An aspartate in a loop of this target sits among glutamates from a helix and nearby strands, forming a strongly acidic patch. Beside it runs a strand where charged residues mingle with leucines. The target is a DUF4143 domain-containing protein from Gammaproteobacteria, possibly just one domain of it, and the binder is an antibody Fv.

The target sequence: MIIQSEPAPLRLGRPSEEHMRLASLARLLGGYRYRYGSEVQLHDAMASVLESAGLTFERELRLDARNRVDFWLDGIVIEVKVGGSLSEALHQADRYVHLPMVTGVLLASTERWGDTSLRERPAWNGKPFQLVRLSRQAL

The starting heavy and light chains: VH: QVQLQQSGAELVKPGASVKLSCKASGYTFRVNYIQWVKQRPGQGLEWIGEILLQSGSTNYNQKFKGKATLTVDTSSSTAYMQLSSLTSEDSAVYYCANEQNAKDYWGQGTTLTVSS VL: DVVMTQTPLSLPVSLGDQASISCRSSQSLLDSKGRNFVHWYLQKPGQSPKLLIYKASNRASGVPDRFSGSGSGTDFTLKISRVEAEDLGVYFCSQDAELPFTFGGGTKLEIK

Modelled complex:
Amino acid sequence: MIIQSEPAPLRLGRPSEEHMRLASLARLLGGYRYRYGSEVQLHDAMASVLESAGLTFERELRLDARNRVDFWLDGIVIEVKVGGSLSEALHQADRYVHLPMVTGVLLASTERWGDTSLRERPAWNGKPFQLVRLSRQAL
Amino acid sequence: QVQLQQSGAELVKPGASVKLSCKASGYTFRVNYIQWVKQRPGQGLEWIGEILLQSGSTNYNQKFKGKATLTVDTSSSTAYMQLSSLTSEDSAVYYCANEQNAKDYWGQGTTLTVSS
Amino acid sequence: DVVMTQTPLSLPVSLGDQASISCRSSQSLLDSKGRNFVHWYLQKPGQSPKLLIYKASNRASGVPDRFSGSGSGTDFTLKISRVEAEDLGVYFCSQDAELPFTFGGGTKLEIK
């Protein structure tokens, strides 16, 4: 099974404050070229971007016994994907959007599928959803 | 910043129950697990379990199921641990803690002495 | 349960010496993203444990650079390059990769 559910267009085409907050986060993170030699170094670089923007966040937060998220911004999950398929990433995002404490999901990917047309579908289970592509700076 | 204030020392008889408290204070947290840890004199640390302050959801170390019961009063941000059917093996210092990567917050510990 | 085996149990040193403490886990604590969920604590006499190193190699805020952590997978090491009097106490490793969370048995760092 590739996808059990999928993102949807905004109802009435009017983004909520949380949709706009998530979109701004995606633009912030997508506006940099990252220098890294490992996924951990990419996460560290992303944390520096968030810190420089004055954002409060947690890393590797356990939401429950089965879910540890890469970044947590007061209800927003940022999941970082280095490699892997869109199908697997969407399956993971589907899990997150159904957790009661989660208010939005951003998939941040080093893969080209981070630029997909799914960016036009910013809602999932009534929650904001965004993709962003993370560009690499050569070492 | 989270601060964790634990209840005072307890001296109890075997077979009794005791309820220890851990009051959390600080700024807004949407997912805050309070960990409970046992330390017997001259021995290491044992993880008892955890409780989510916001919902009361729990995870227990199987070793402590039936011994420890974790609860929370969400309005006061106070976590509780009840220890039942006390024996001398339960004599220890009990800590509550909240740990999040680069940051850790530990209560001061509550000494429990079980003596006949 | 993940067993954390810590050695030595007691480590007598002179001030200024290098100290090295080992922690070995019964299974890999390295996740698919290259993160090691192993942490080091110092417990000074009469005090609560205090975080020194998180995720194997990252110093917690305010921890002097004479403390360093290394290792990956199942083998982890804490090193103190020059032991000072304030470093004395019991050191614990811990893992939070899997429930139940588990601790090493402790290493008492003490003056010869």

Nothing here is measured: the structures are computed, and each edit's effect is inferred from the modelled interface. Numbering runs sequentially along each chain. Every mutant is built on the best design so far and compared with it.

Is the Fv predicted to attach better after light Arg35His, Leu99Met and Phe101Val? Arg35 forms salt bridges with target Glu60 and Asp70, Leu99 rests on target Ala65, and Phe101 lies against target Arg62. No, it is predicted to attach far less well, and no reliable pose emerges. Histidine is shorter than arginine and mostly neutral, so lost charge pairing may contribute, though any of the edits could be responsible.

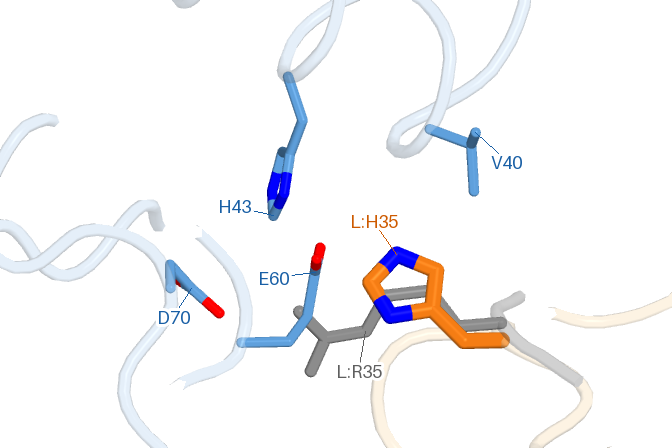
Light Arg35His is overlaid on the earlier pose near target Glu60 and Asp70, with the old side chain gray, the new one orange and target residues blue. Only one of the repeated predictions is pictured each time, with dashes for its possible hydrogen bonds; the description keeps to bonds found in a majority of the models.

Would a mutant with heavy Asn101Val, light Arg35Val and light Phe101Tyr be expected to bind less well? Asn101 hydrogen-bonds to the backbone of target Arg59, while Arg35 and Phe101 make the contacts just described. Yes, far less well, with no dependable placement on the target. Valine's side chain offers neither a hydrogen bond nor a charge, which probably suits this polar surface poorly.

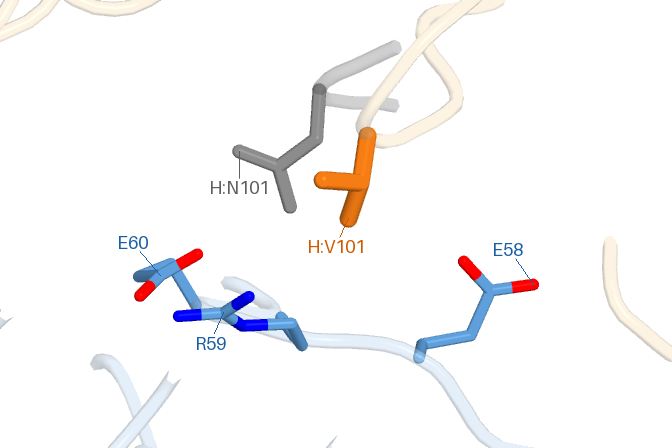
Heavy Asn101Val is overlaid on the earlier pose beside target Glu58, Arg59 and Glu60.

Do heavy Val31Ala, heavy Gln100Ile and light Leu99Ser make a stronger or weaker predicted binder? Val31 nestles among target Leu61, Leu63, Trp72 and Met101, Gln100 touches target Leu61, and Leu99 covers target Ala65. Much weaker, and the modelled pose is uncertain. Alanine and serine both give up nonpolar bulk, a plausible cost, but this mutant cannot separate the edits.

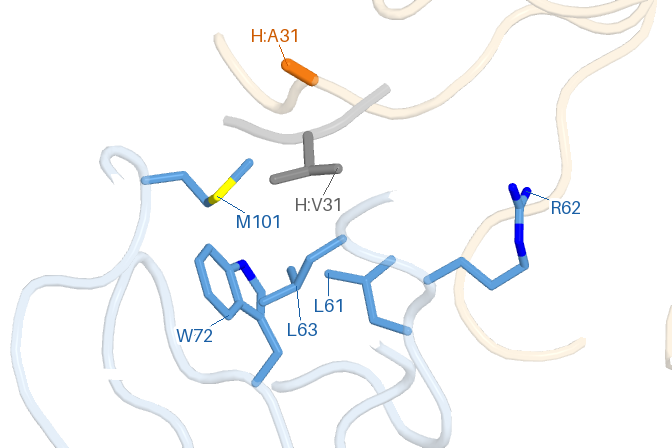
Heavy Val31Ala is overlaid on the earlier pose among target Leu61, Leu63, Trp72 and Met101.

Is heavy Tyr33Ser a gain or a loss for predicted binding? The tyrosine hydrogen-bonds to the backbone of target Leu63. A loss. Serine makes no lasting contact, the pose shifts, and heavy Val31 comes away from target Leu61, Leu63 and Trp72. Serine is apparently too short to reach the backbone, and a large ring here may also keep the neighbouring hydrophobic contacts in place.

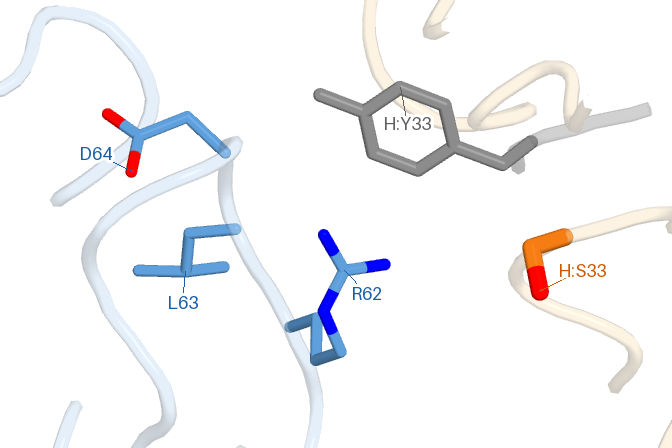
Heavy Tyr33Ser is shown with target Arg62, Leu63 and Asp64.

Does light Lys33Asn improve modelled attachment? This lysine forms salt bridges with target Glu39, Asp70 and Glu79 and hydrogen-bonds to the backbone of target Val80, although the like-charged target Lys81 is close. No, predicted attachment is far poorer, and no trustworthy pose remains. Here a single edit is responsible. A short, neutral amide presumably cannot replace a positive charge reaching into a cluster of carboxylates.

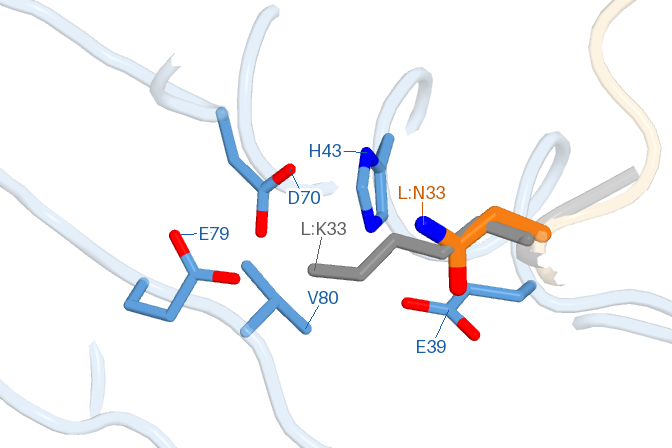
Light Lys33Asn is overlaid on the earlier pose near target Glu39, Asp70, Glu79 and Val80.

Would light Lys33Arg, Asp96Leu and Phe101Tyr lower predicted binding? Lys33 occupies the acidic cluster, Asp96 holds target Arg68 through a salt bridge and a backbone hydrogen bond, and Phe101 lies on target Arg62. Yes, sharply, and the Fv cannot be placed with confidence. Leucine cannot pair with Arg68, and arginine keeps lysine's charge but changes its shape. Either could matter, as could the tyrosine.

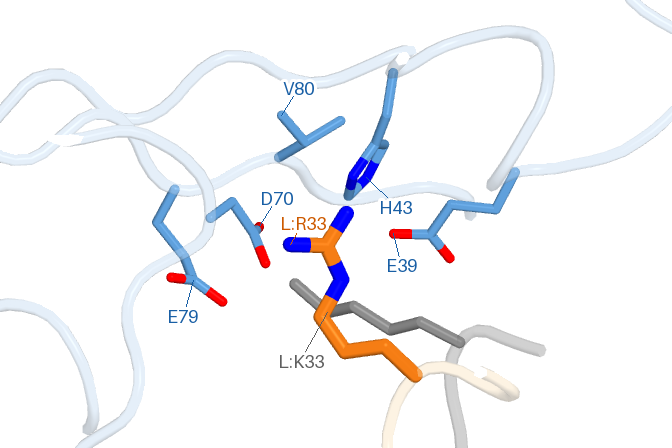
Light Lys33Arg is overlaid on the earlier pose near target Glu39, Asp70, Glu79 and Val80.

With heavy Arg30Phe, light Arg35Asn and light Asp96Tyr, is the modelled binder stronger or weaker? The old residues form salt bridges: Arg30 with target Asp74, Arg35 with target Glu60 and Asp70, and Asp96 with target Arg68. Far weaker, again without a credible pose. Each edit neutralizes a charge that faced its opposite, so the combined loss of complementarity is a likely explanation.

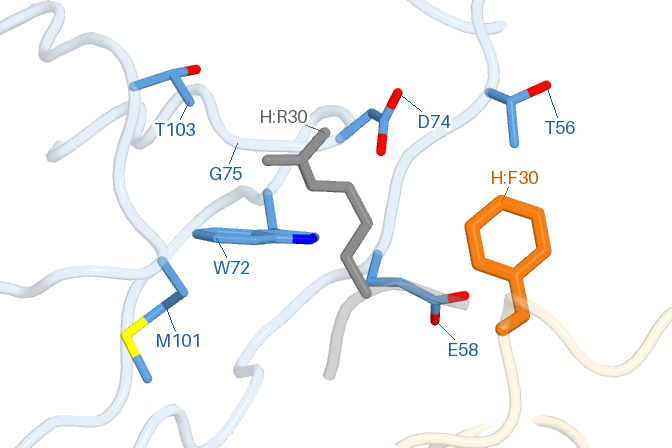
Heavy Arg30Phe is overlaid on the earlier pose near target Trp72, Asp74 and Gly75.

Would light Leu99Ser by itself be a predicted gain or loss? The leucine's only steady partner is target Ala65. A large loss. Serine has no consistent contact, and light Lys33 stops packing against target Asp70. The leucine may brace the light chain more than its modest contact suggests. This edit could also have been enough to sink the earlier mutant containing it.

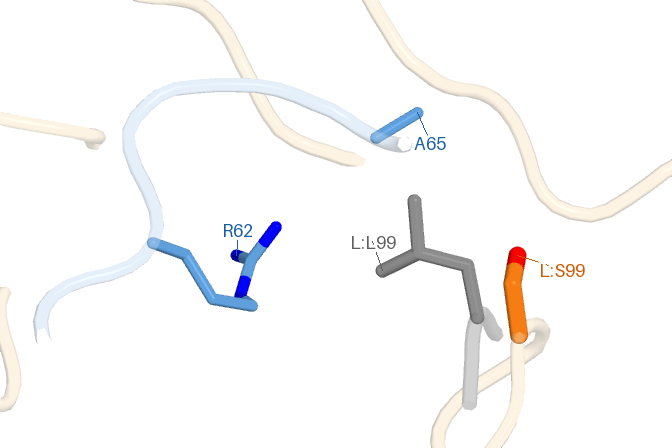
Light Leu99Ser is shown with target Arg62 and Ala65.

Is attachment expected to improve with heavy Arg30Lys, Tyr33Trp and Gln100Arg? Arg30 pairs with target Asp74, Tyr33 bonds to the backbone of target Leu63, and Gln100 leans on target Leu61. Yes, the mutant is predicted to attach better, and all three edits carry forward.

Lys30 trades the salt bridge for a hydrogen bond to Asp74's backbone. Trp33 keeps the Leu63 bond and adds packing against Leu63 and target Asp64, while Arg100 finds a salt bridge with target Glu58. Heavy Asn101 gains a bond to the backbone of target Glu60, though heavy Val31 leaves Leu61. The broader ring and the new charge pair both look helpful, but neither is tested alone.

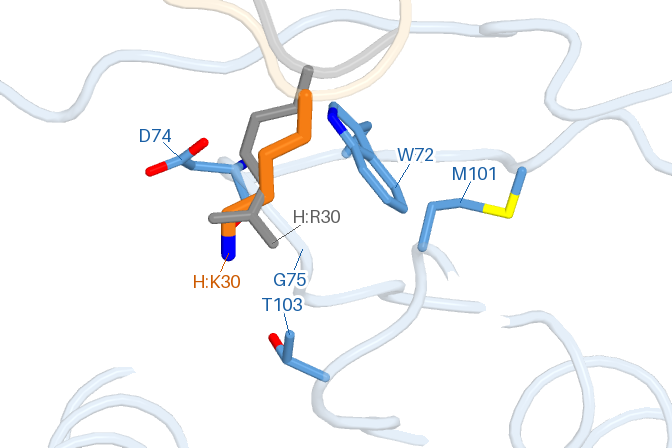
Heavy Arg30Lys is shown with target Trp72, Asp74 and Gly75.

Would the light Gly34Pro mutant be predicted to bind less well? The glycine only grazes target Val40, sitting between light Lys33 and Arg35. Yes, much less well. Proline makes no stable contact, and light Lys33 loses its packing on target Asp70. Heavy Lys30 swaps its backbone bond for a salt bridge with target Asp74, and heavy Asn101 loses its bond to target Glu60. Proline restricts the backbone, so it may distort the loop that presents those light-chain charges.

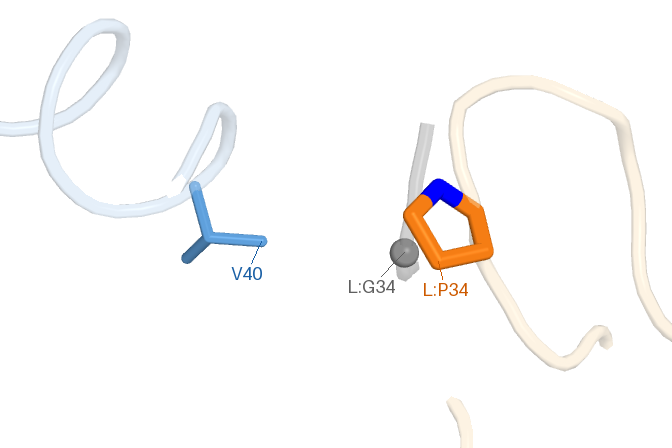
Light Gly34Pro is shown beside target Val40.

Should we expect a stronger or weaker binder from heavy Glu50Pro, light Gly34Asn and light Leu99Asn? Glu50 forms a salt bridge with target Arg62, Gly34 skims target Val40, and Leu99 sits on target Ala65. The prediction is far weaker, with no convincing pose. The mutant removes a charge pair and alters two positions already seen to be sensitive, so several causes are possible.

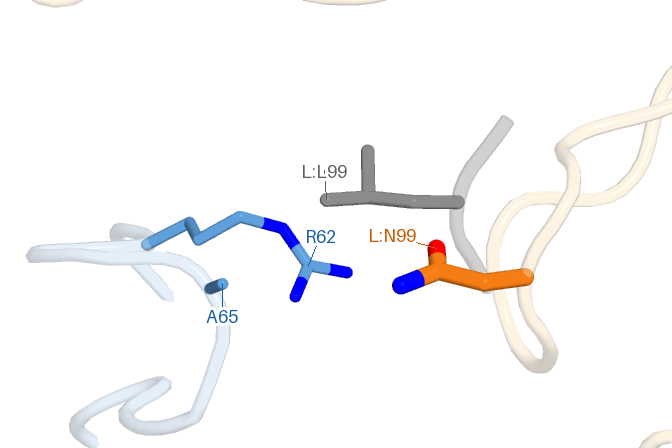
Light Leu99Asn is shown with target Arg62 and Ala65.

Is heavy Glu99Met a gain or a loss for computed binding? This glutamate in the third heavy-chain binding loop has no steady contact with the target. A gain, and the edit joins the best design so far. Methionine has no steady partner there either, so the contacts do not explain the result. Removing a negative charge near an acidic surface might help, as might better packing within the Fv.

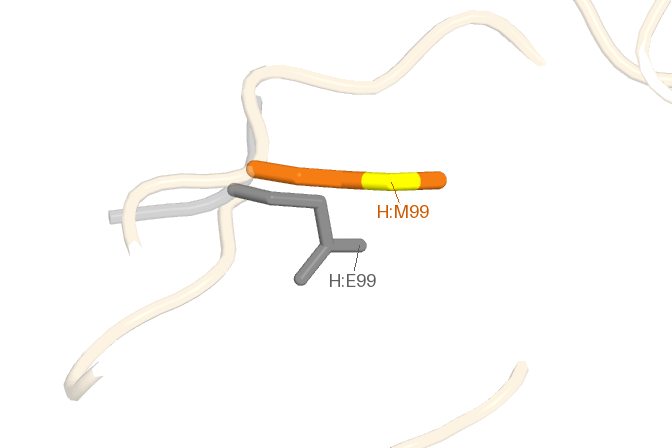
Heavy Glu99Met is shown, with no target residue close enough to draw.

Does the modelled Fv attach better after heavy Glu50Tyr, light Lys33Gln and light Leu99Trp? Glu50 pairs with target Arg62, Lys33 engages the acidic cluster, and Leu99 contacts target Ala65. No, it is predicted to attach far less well, and its position is unresolved. Glutamine lacks lysine's charge, as asparagine did, but the new aromatic residues may contribute too.

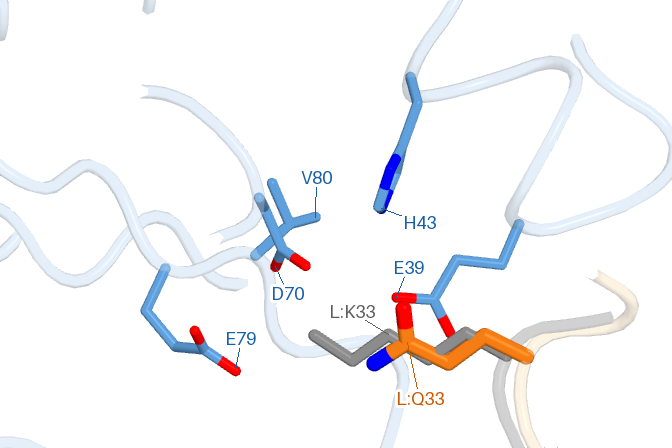
Light Lys33Gln is overlaid on the earlier pose near target Glu39, Asp70, Glu79 and Val80.

Would heavy Leu52Ile, heavy Asn101Gln and light Phe37His reduce expected binding? Leu52 brushes target Met101, Asn101 bonds to the backbone of target Arg59, and Phe37 lies against target Glu60 and Arg68. Yes, greatly. Ile52 just reaches target Leu63, Gln101 only skims Arg59 and Glu60, and His37 retains Arg68 alone. Heavy Phe29 gains packing on target Thr56, Phe57 and Glu58, but heavy Trp33 loses its bond to Leu63. The extra packing apparently cannot make up for the lost contacts, which include backbone hydrogen bonds that need precise geometry.

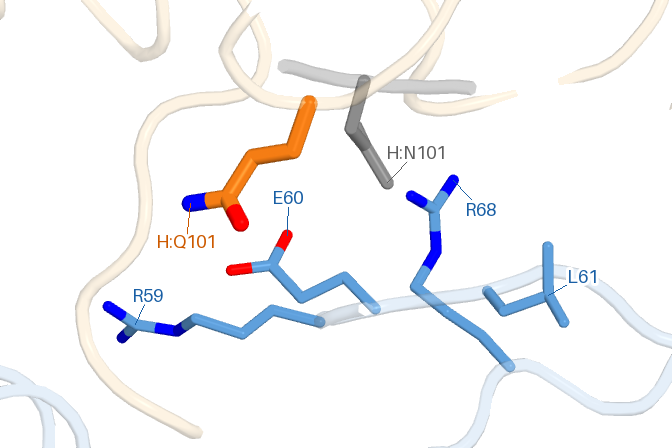
Heavy Asn101Gln is shown with target Arg59, Glu60, Leu61 and Arg68.

Do heavy Phe29Leu, light Lys33Arg and light Phe101Tyr give a stronger or weaker predicted binder? Phe29 lightly touches target Glu58, Lys33 sits in the acidic cluster, and Phe101 rests on target Arg62. Much weaker. Yet Leu29 packs against Glu58 and target Leu61, Arg33 keeps the salt bridges, and Tyr101 hydrogen-bonds to Arg62. Packing is lost between Arg33 and target Asp70, and between target Glu60 and light Arg35 and Phe37. That may indicate a poorer fit around the light chain, but the contacts explain the large drop only partly.

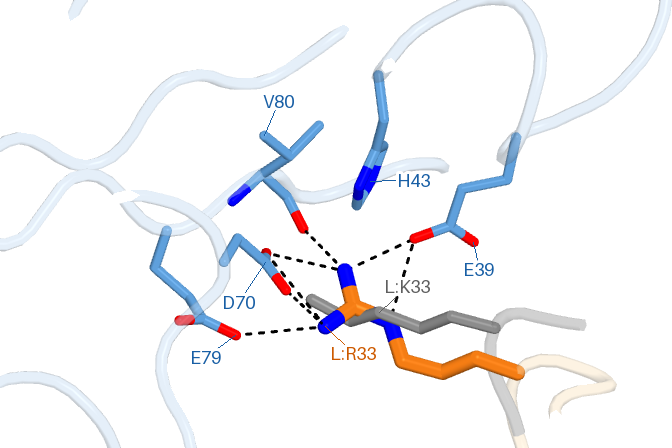
Light Lys33Arg is shown with target Glu39, Asp70, Glu79 and Val80.

Would heavy Glu50Arg count as a gain or a loss in predicted binding? The glutamate forms a salt bridge with target Arg62. A large loss, leaving no reliable pose. The edit would set two positive charges face to face. Mutants carrying proline or tyrosine here also fared badly, albeit with other edits, which fits a need for the acidic partner.

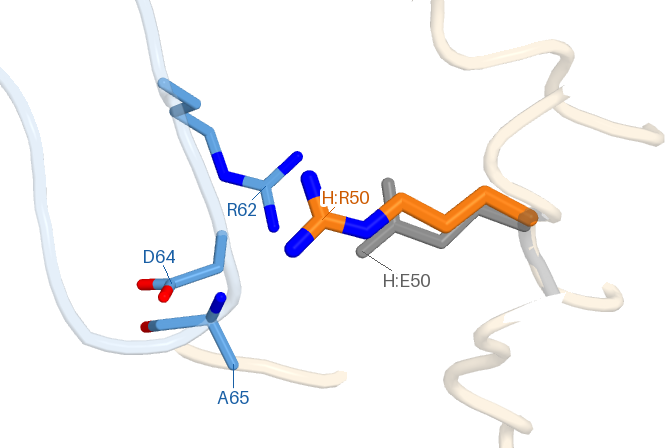
Heavy Glu50Arg is overlaid on the earlier pose near target Arg62, Asp64 and Ala65.

The best design overall carries heavy Arg30Lys, Tyr33Trp, Glu99Met and Gln100Arg, with the light chain unchanged. It is predicted to bind far better than the starting Fv, and its interface is modelled with confidence.

Its sequences are: VH: QVQLQQSGAELVKPGASVKLSCKASGYTFKVNWIQWVKQRPGQGLEWIGEILLQSGSTNYNQKFKGKATLTVDTSSSTAYMQLSSLTSEDSAVYYCANMRNAKDYWGQGTTLTVSS VL: DVVMTQTPLSLPVSLGDQASISCRSSQSLLDSKGRNFVHWYLQKPGQSPKLLIYKASNRASGVPDRFSGSGSGTDFTLKISRVEAEDLGVYFCSQDAELPFTFGGGTKLEIK

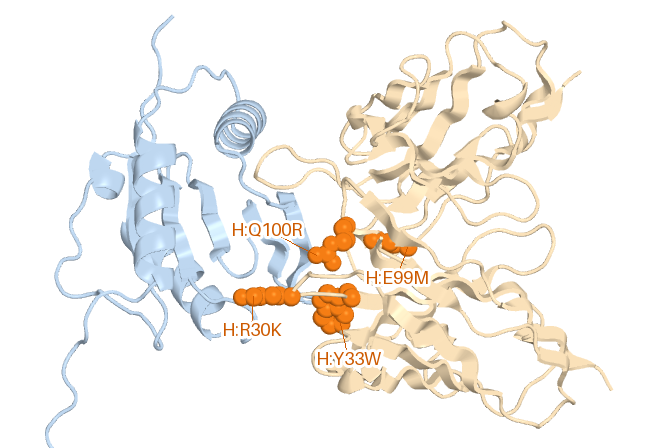
The whole final complex is shown with the target pale blue, the binder pale orange and the side chains that differ from the start as orange spheres.

For this target, the predictions favor charges matched site by site. Light Lys33 serves the cluster of target Glu39, Asp70 and Glu79, while light Arg35 and Lys55 meet target Glu60, and heavy Arg100 meets target Glu58. Acidic residues at heavy 50 and light 96 answer target Arg62 and Arg68. Single edits support light Lys33 and heavy Glu50 most directly.

Around those charges, the predictions favor a large aromatic hydrogen-bond donor at heavy 33 for target Leu63, leucine at light 99 over target Ala65, glycine at light 34, and methionine over glutamate at heavy 99. The best design also keeps heavy Val31 against target Trp72 and Met101, backbone bonds from heavy Lys30 and Asn101, and phenylalanines at light 37 and 101, though none is tested alone. The changes to avoid are neutralizing or reversing paired charges, shrinking heavy 33 or light 99 to serine, and putting proline between light Lys33 and Arg35.